The target is a WD40 repeat domain-containing protein from Mesorhizobium, and the sequence used here may represent a single domain of it. Its binding site spans strands and loops, where tyrosine, phenylalanine and tryptophan rings lie among numerous acidic side chains.

Target sequence: MKYQTPGGLYPTCIALHEAGAYIIAHPIGDGPIDADRTLLFAVQNDVATLIRDFGIEITGIAWLDGSLFAVDGYSGLYRLRDGDWRDLPDVGDPVPRINALRVVGGQLHGLTSEGVICLWQDPAWIEITPNDDDTYLFDLALEGTGKMMATGDNGFLAYVVNGGFQQIDVPTNASLTSVFALSRDTILVTGWNATALMGSADQLTQLDVEGRTETLMNTVRWENRILIAANEEILELKGTTLSVFGTTPAIRLTCDGNQLWKQYGRGVDRYENGRWVNVPLVANI

Starting minibinder, 94 residues: MTAEELQKKIEKLIDDNAEDVKKKVKEKAKKLDANDKKVKLKFEDIFLKTYLQVIPEVFGNDAYVSYKLLPILMKRNRKVLRELYKEVMEELKK

Computed backbone of the complex, before any changes:
Amino acid sequence: MKYQTPGGLYPTCIALHEAGAYIIAHPIGDGPIDADRTLLFAVQNDVATLIRDFGIEITGIAWLDGSLFAVDGYSGLYRLRDGDWRDLPDVGDPVPRINALRVVGGQLHGLTSEGVICLWQDPAWIEITPNDDDTYLFDLALEGTGKMMATGDNGFLAYVVNGGFQQIDVPTNASLTSVFALSRDTILVTGWNATALMGSADQLTQLDVEGRTETLMNTVRWENRILIAANEEILELKGTTLSVFGTTPAIRLTCDGNQLWKQYGRGVDRYENGRWVNVPLVANI
Amino acid sequence: MTAEELQKKIEKLIDDNAEDVKKKVKEKAKKLDANDKKVKLKFEDIFLKTYLQVIPEVFGNDAYVSYKLLPILMKRNRKVLRELYKEVMEELKK
Repeated sequence: MKYQTPGGLYPTCIALHEAGAYIIAHPIGDGPIDADRTLLFAVQNDVATLIRDFGIEITGIAWLDGSLFAVDGYSGLYRLRDGDWRDLPDVGDPVPRINALRVVGGQLHGLTSEGVICLWQDPAWIEITPNDDDTYLFDLALEGTGKMMATGDNGFLAYVVNGGFQQIDVPTNASLTSVFALSRDTILVTGWNATALMGSADQLTQLDVEGRTETLMNTVRWENRILIAANEEILELKGTTLSVFGTTPAIRLTCDGNQLWKQYGRGVDRYENGRWVNVPLVANI
Repeated sequence: MTAEELQKKIEKLIDDNAEDVKKKVKEKAKKLDANDKKVKLKFEDIFLKTYLQVIPEVFGNDAYVSYKLLPILMKRNRKVLRELYKEVMEELKK
């Protein structure tokens, strides 16, 4: 059976390391995405190689300290290091479903749909915030002074402090999908309905988005440029002004300070020398 | 279509299929072990995946749809999921 982008695979997550990338994708035939099957690719020199066919849903991947981590829909964790897998499908006491991994402060975190942030303390997940059934968490990052911040649906923005949240009031109920440190004192928070809030945490204001309504999924810093994934375009922030970096499909950007990648529903591209280079994903299984 | 218009369309599709999903989830969940420490997660997975099978047009064709829809499905389903989970757990204890 052959699965390939653009027609047969749907990429969902990219994790970068110094020498390349890891990408997970799900089969997508003539019907819905096959969420119960996840294909993991390793990419070097723009060549993607299938390295694992998971017969389960992998909801996120992340690179930390020489290891690739993958999490499944039951909070099981899988580590690849130096070609060797360590599988922990039945970790400790169960935590809520982890939908995303984030590396924050050199530590691996899981974000849930129940307002819980989980910290990986090998060999277990530790819940570091209380359960909040009304919050789907989208993002976790450090702001410029090193404090941890989380975003979620229904306008959720908060500091993560001492086992809980210190929520910040924002002028929207839109889902907030990303928080990004612009400087020591300034953050950019983006999300659904062209939400782009900039300022200090207590003085956030909406930027002029020139009538846009698309999701501004996330922000990266690449070559000291601030780039925002805006669905059918990529925006650049200079001061408080948004301009078009490129008119191209981009659902999410991934950047490690050197590599710049975008993902969209039919594939993944890497930026090189002023253009996007498609990286085909192909699996003969 | 705007994000809000898409969300309303998806919420309607969820509501329109709610009884069919509930019936299918109850049938699939009969095999769950009430003493399994992961029984809640396995039930939630059955519930979510049943929606994926019943509303394929919502999930089949667009990465944008996948990234916007997962939070909607999780949030929309929380109350219904909890009520149905209680029913299923009571049946499994009989």

All structures and binding outcomes described here are computed predictions, not measurements. In the starting complex, binder helix 2 and the loop before it meet the target around Y74, P94, D36 and E57, while helix 4 lies against target Y10, Y136, F138 and W192. Each mutant is made from, and compared with, the best design so far, termed the parent.

The replacement L48F changes a helix 2 leucine that only grazes target R97. Following this change, the target is predicted to be bound far worse than by the parent. The mutant cannot be placed reliably on the target, so its contacts are unknown. The rigid ring may need more room than the position offers.

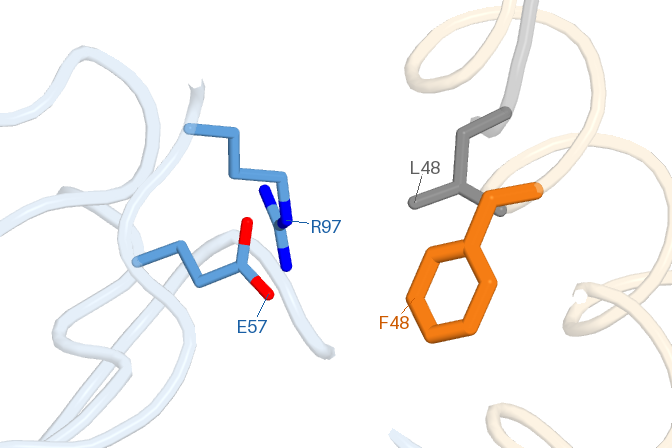
Close-up of L48F, with the old side chain in gray, the new one in orange, and target E57 and R97 in blue. These views use one predicted model apiece and draw its polar contacts as dashes; some don't hold up in repeat predictions, and the text doesn't count them.

In K42I, isoleucine replaces a helix 2 lysine that rests against target Y74. Bearing this replacement, the binder is expected to bind less strongly. I42 still meets Y74, but the nearby contacts rearrange: binder K37 gains a salt bridge to target D93 and binder L41 reaches target P94, while binder K37 and K38 lose hydrogen bonds to the target backbone at G92 and P89. The branched side chain may disturb the seating of the binder's loop.

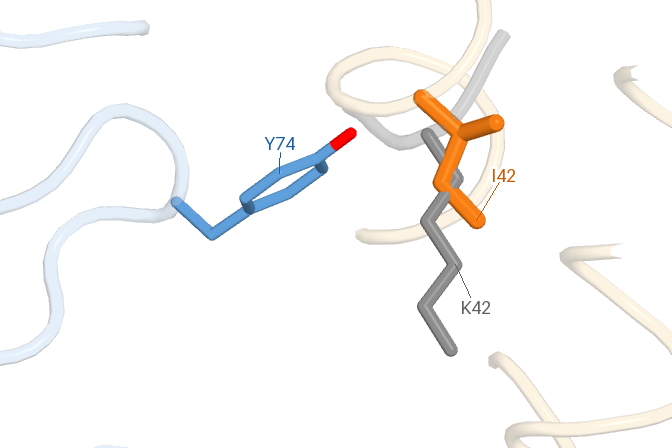
The K42I replacement beside target Y74.

F59L alters a helix 3 phenylalanine in marginal contact with target P32 and I33. For this mutant, predicted binding stays about where it was, and the parent is kept. Leucine makes no persistent target contact, which suggests that the ring contributes little to the interface.

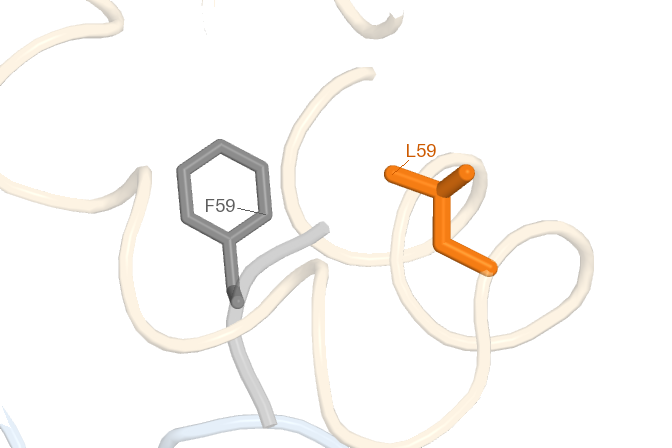
F59L, with the old binder laid onto the new pose and no target residue close enough to be drawn.

K49R exchanges a helix 2 lysine that forms salt bridges with target D36 and E57, close to the positive charge of target R97. Introducing it should make binding far weaker. No dependable binding geometry emerges, although the charge is conserved. The broader guanidinium group may fit poorly between the two carboxylates and the neighboring arginine.

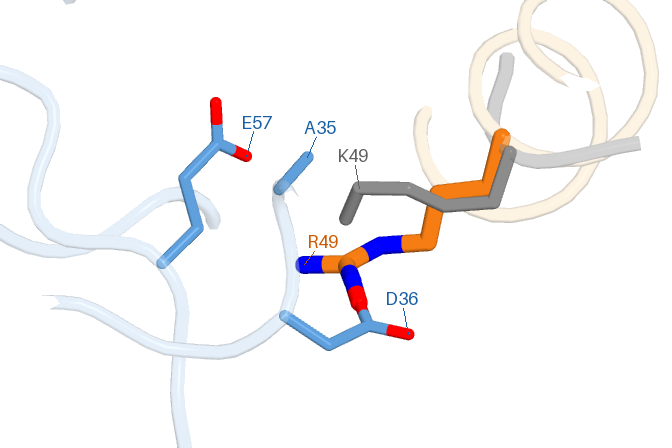
K49R with target A35, D36 and E57.

F59V returns to the phenylalanine that brushes target P32 and I33. Following this replacement, the target is expected to be bound about as well as by the parent, which is retained. Valine finds no lasting partner, although binder K38 gains a hydrogen bond to the backbone of target Y74. Together with the leucine mutant, this suggests that position 59 is peripheral.

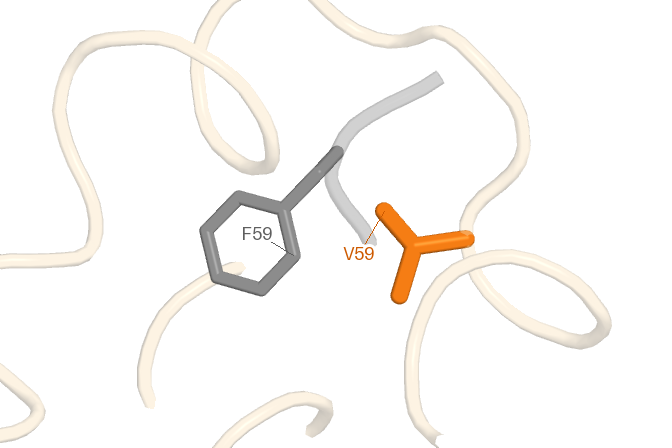
F59V, with the old binder superimposed on the new pose and no target residue near enough to appear.

K68H lies in helix 4, where the lysine leans on target W192 and hydrogen-bonds to target T215. Bearing histidine here, the binder is predicted to bind far more strongly, and this mutant becomes the parent. H68 keeps both interactions, so the new contacts arise elsewhere: binder Y64 settles against T215 and hydrogen-bonds to its backbone, and binder T2 meets target T213. A compact, largely neutral ring plausibly suits the tryptophan better than a long, flexible cation does, and lets its neighbors approach the target loop.

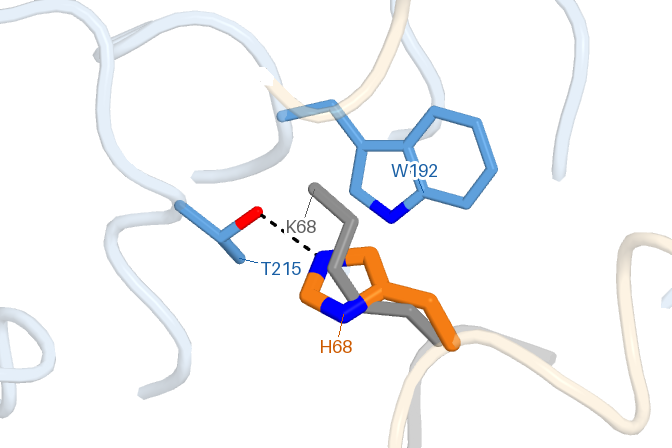
K68H beside target W192 and T215.

With H68 in place, L52V shortens a helix 2 leucine that scarcely reaches target P32. Here computed binding remains about the same, and the replacement is not carried forward. V52 sits against P32, and the backbone of binder A63 recovers a hydrogen bond to target Y10 seen in the starting design. Neither contact appears to bring a net benefit.

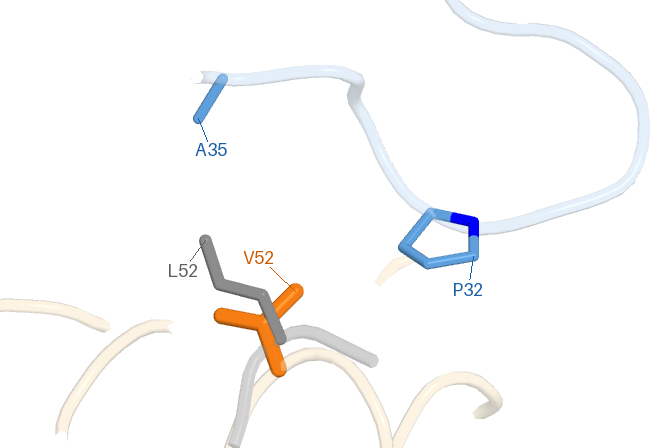
L52V with target P32 and A35.

L70Q puts a polar amide in place of a helix 4 leucine lying against target Y136. Adding it should make binding little different, so the parent stands. Q70 hydrogen-bonds to target R97, N99 and Y136, and the bond from binder A63 to target Y10 again returns. The new bonds may only repay the loss of hydrophobic contact and the cost of stripping water from the amide.

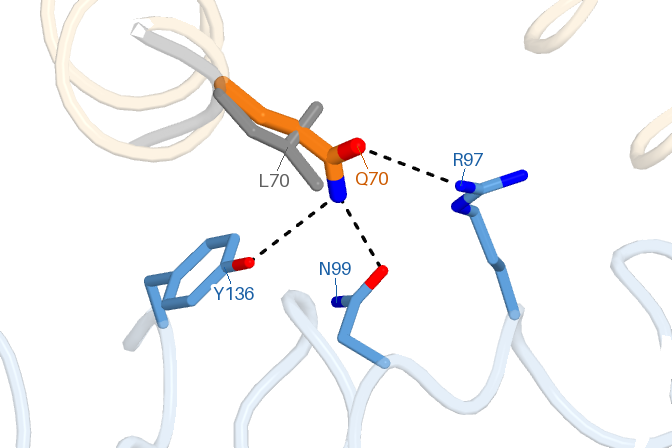
L70Q among target R97, N99 and Y136.

L52I substitutes an isomer for the leucine at the fringe of target P32. Following this change, the target should be bound much as by the parent, and leucine is kept. Isoleucine, like valine, makes fuller contact with P32, so closer packing on this proline seems to count for little.

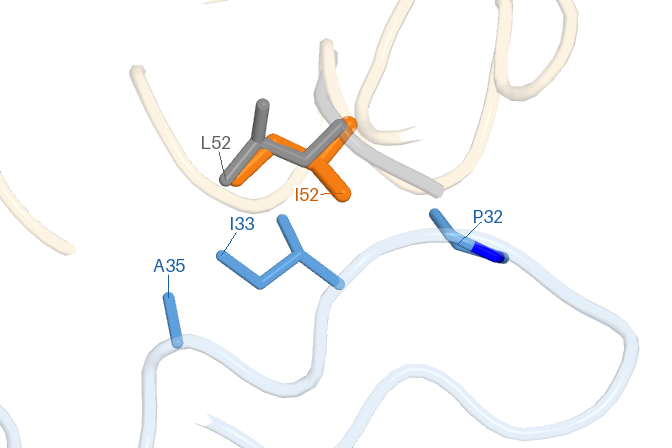
L52I with target P32, I33 and A35.

K37G removes the side chain of a binder loop lysine that, in the current parent, pairs with target D93 and lies along target P94. Bearing glycine, the binder is predicted to bind far less strongly. G37 retains only a glancing contact with D93, and the losses extend into helix 2: binder L41 leaves target P96 and R97, and binder K49 loses its salt bridge to target E57. The flexibility of glycine may loosen the loop that positions this helix.

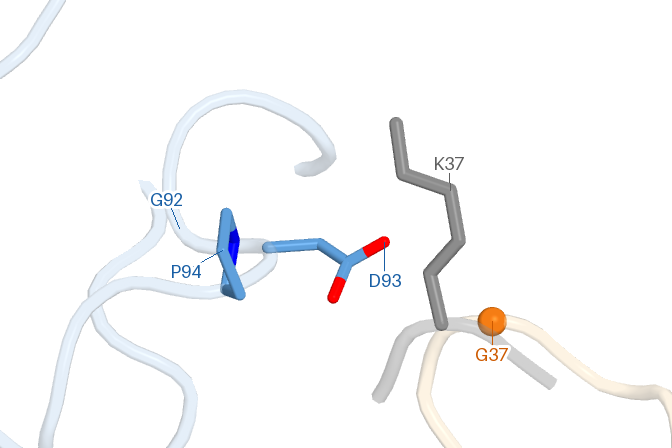
K37G beside target G92, D93 and P94.

K37L replaces the same lysine, the partner of target D93 and P94, with a hydrophobic residue. When it comes to this mutant, modeled binding is essentially unchanged, and the parent remains. L37 touches P94 only lightly and cannot form the salt bridge, while binder A63 regains its bond to target Y10. The charge thus appears dispensable, and the glycine result more likely reflects backbone freedom or lost side-chain bulk.

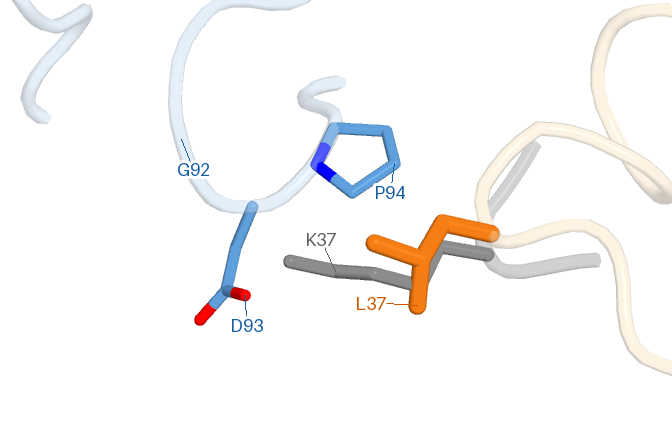
K37L beside target G92, D93 and P94.

R82Q changes a helix 4 arginine that just reaches target D134. Introducing it should leave binding much the same, and it is not adopted. Q82 hydrogen-bonds to target D133, probably trading one minor interaction at the rim for another.

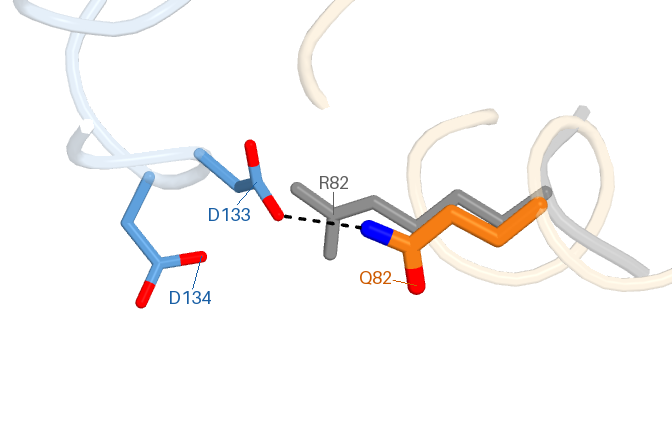
R82Q with target D133 and D134.

I72F enlarges a helix 4 isoleucine seated against target W192. Following this replacement, the target is predicted to be bound far worse than by the parent. F72 contacts both W192 and target D153, but the binder shifts. Its Y64 gives up packing and hydrogen bonds at target T215 and meets target Y10, its Y67 hydrogen-bonds to target E57, and its K49 nears the like charge of target R97. The larger ring appears to lever helix 4 out of position.

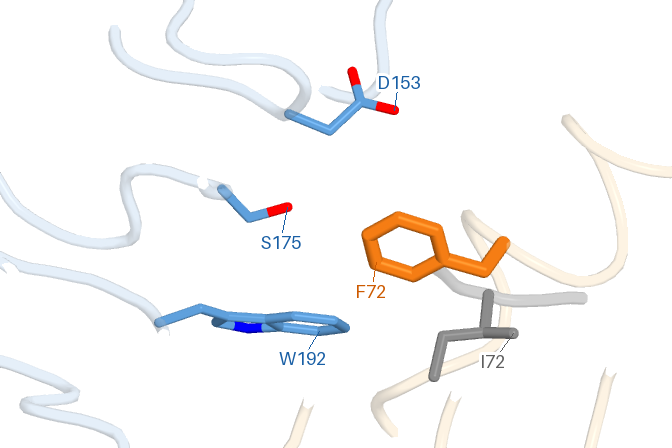
I72F with target D153, S175 and W192.

K49L places leucine at the lysine that lies against target A35 and D36 and pairs with the carboxylates of D36 and E57. In this case, predicted binding gets far worse. The model yields no trustworthy arrangement of the complex, but leucine cannot form either salt bridge. Since arginine also fares badly, the site seems to require the slender shape of lysine as well as its charge.

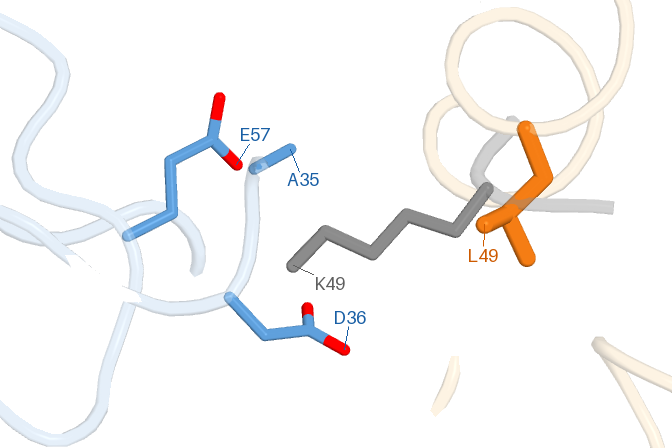
K49L with target A35, D36 and E57.

A3D introduces an acid in helix 1, where alanine contacts target W192. Adding it should make binding tighter, and the replacement is kept. D3 hydrogen-bonds to the target backbone at N193 and T215 and to the T215 side chain, and fits against target N193 and E214. Binder P71 also gains contact with W192, and binder K75 with target N154. A carboxylate readily accepts hydrogen bonds from backbone amides and hydroxyls, which probably anchors the start of the helix despite the nearby glutamate.

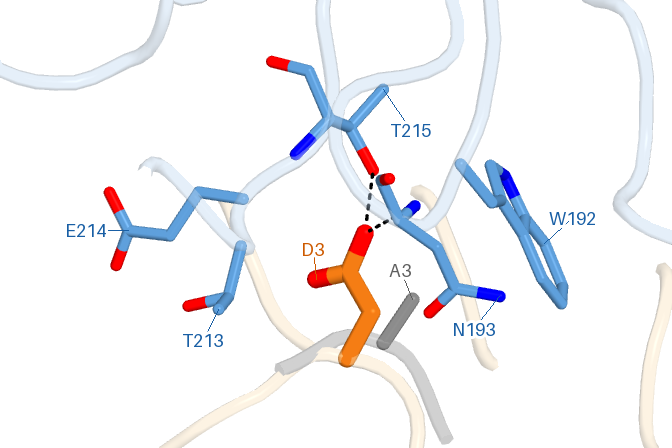
A3D among target W192, N193, T213, E214 and T215.

The best design in the series is therefore A3D+K68H. Its interface is modeled with confidence, and its predicted binding is far better than that of the starting design.

Final sequence: MTDEELQKKIEKLIDDNAEDVKKKVKEKAKKLDANDKKVKLKFEDIFLKTYLQVIPEVFGNDAYVSYHLLPILMKRNRKVLRELYKEVMEELKK

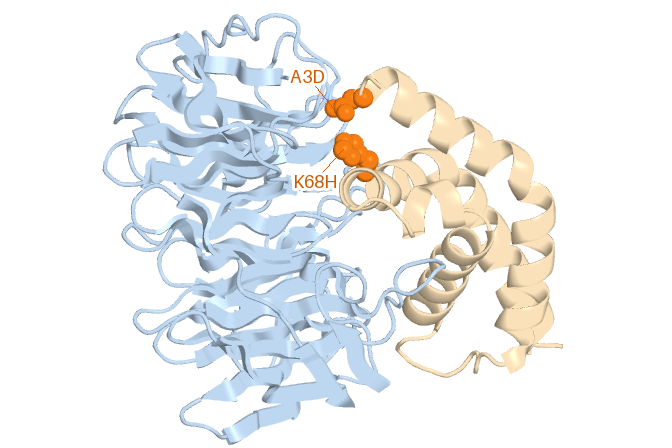
The whole final complex, with the target in pale blue, the binder in pale orange, and the A3D and K68H side chains as orange spheres.

Taken together, the predictions favor a binder that holds two regions of this target. Around target W192 and T215, they favor histidine at binder position 68, an aliphatic residue of isoleucine's size at 72, and aspartate at 3 to accept hydrogen bonds. Binder Y64 supports this region, and P71 links it to target Y136 and F138. In the other region, they favor lysine at binder position 49 for target D36 and E57, lysine over isoleucine at 42 against target Y74, and leucine at 48. Position 37 accepts either lysine or leucine.

Binder positions 52, 59, 70 and 82 tolerate the replacements examined without predicted gain, even where contacts are added. The changes to avoid, according to the models, are phenylalanine at 48 or 72, glycine at 37, arginine or leucine at 49 and, to a lesser degree, isoleucine at 42.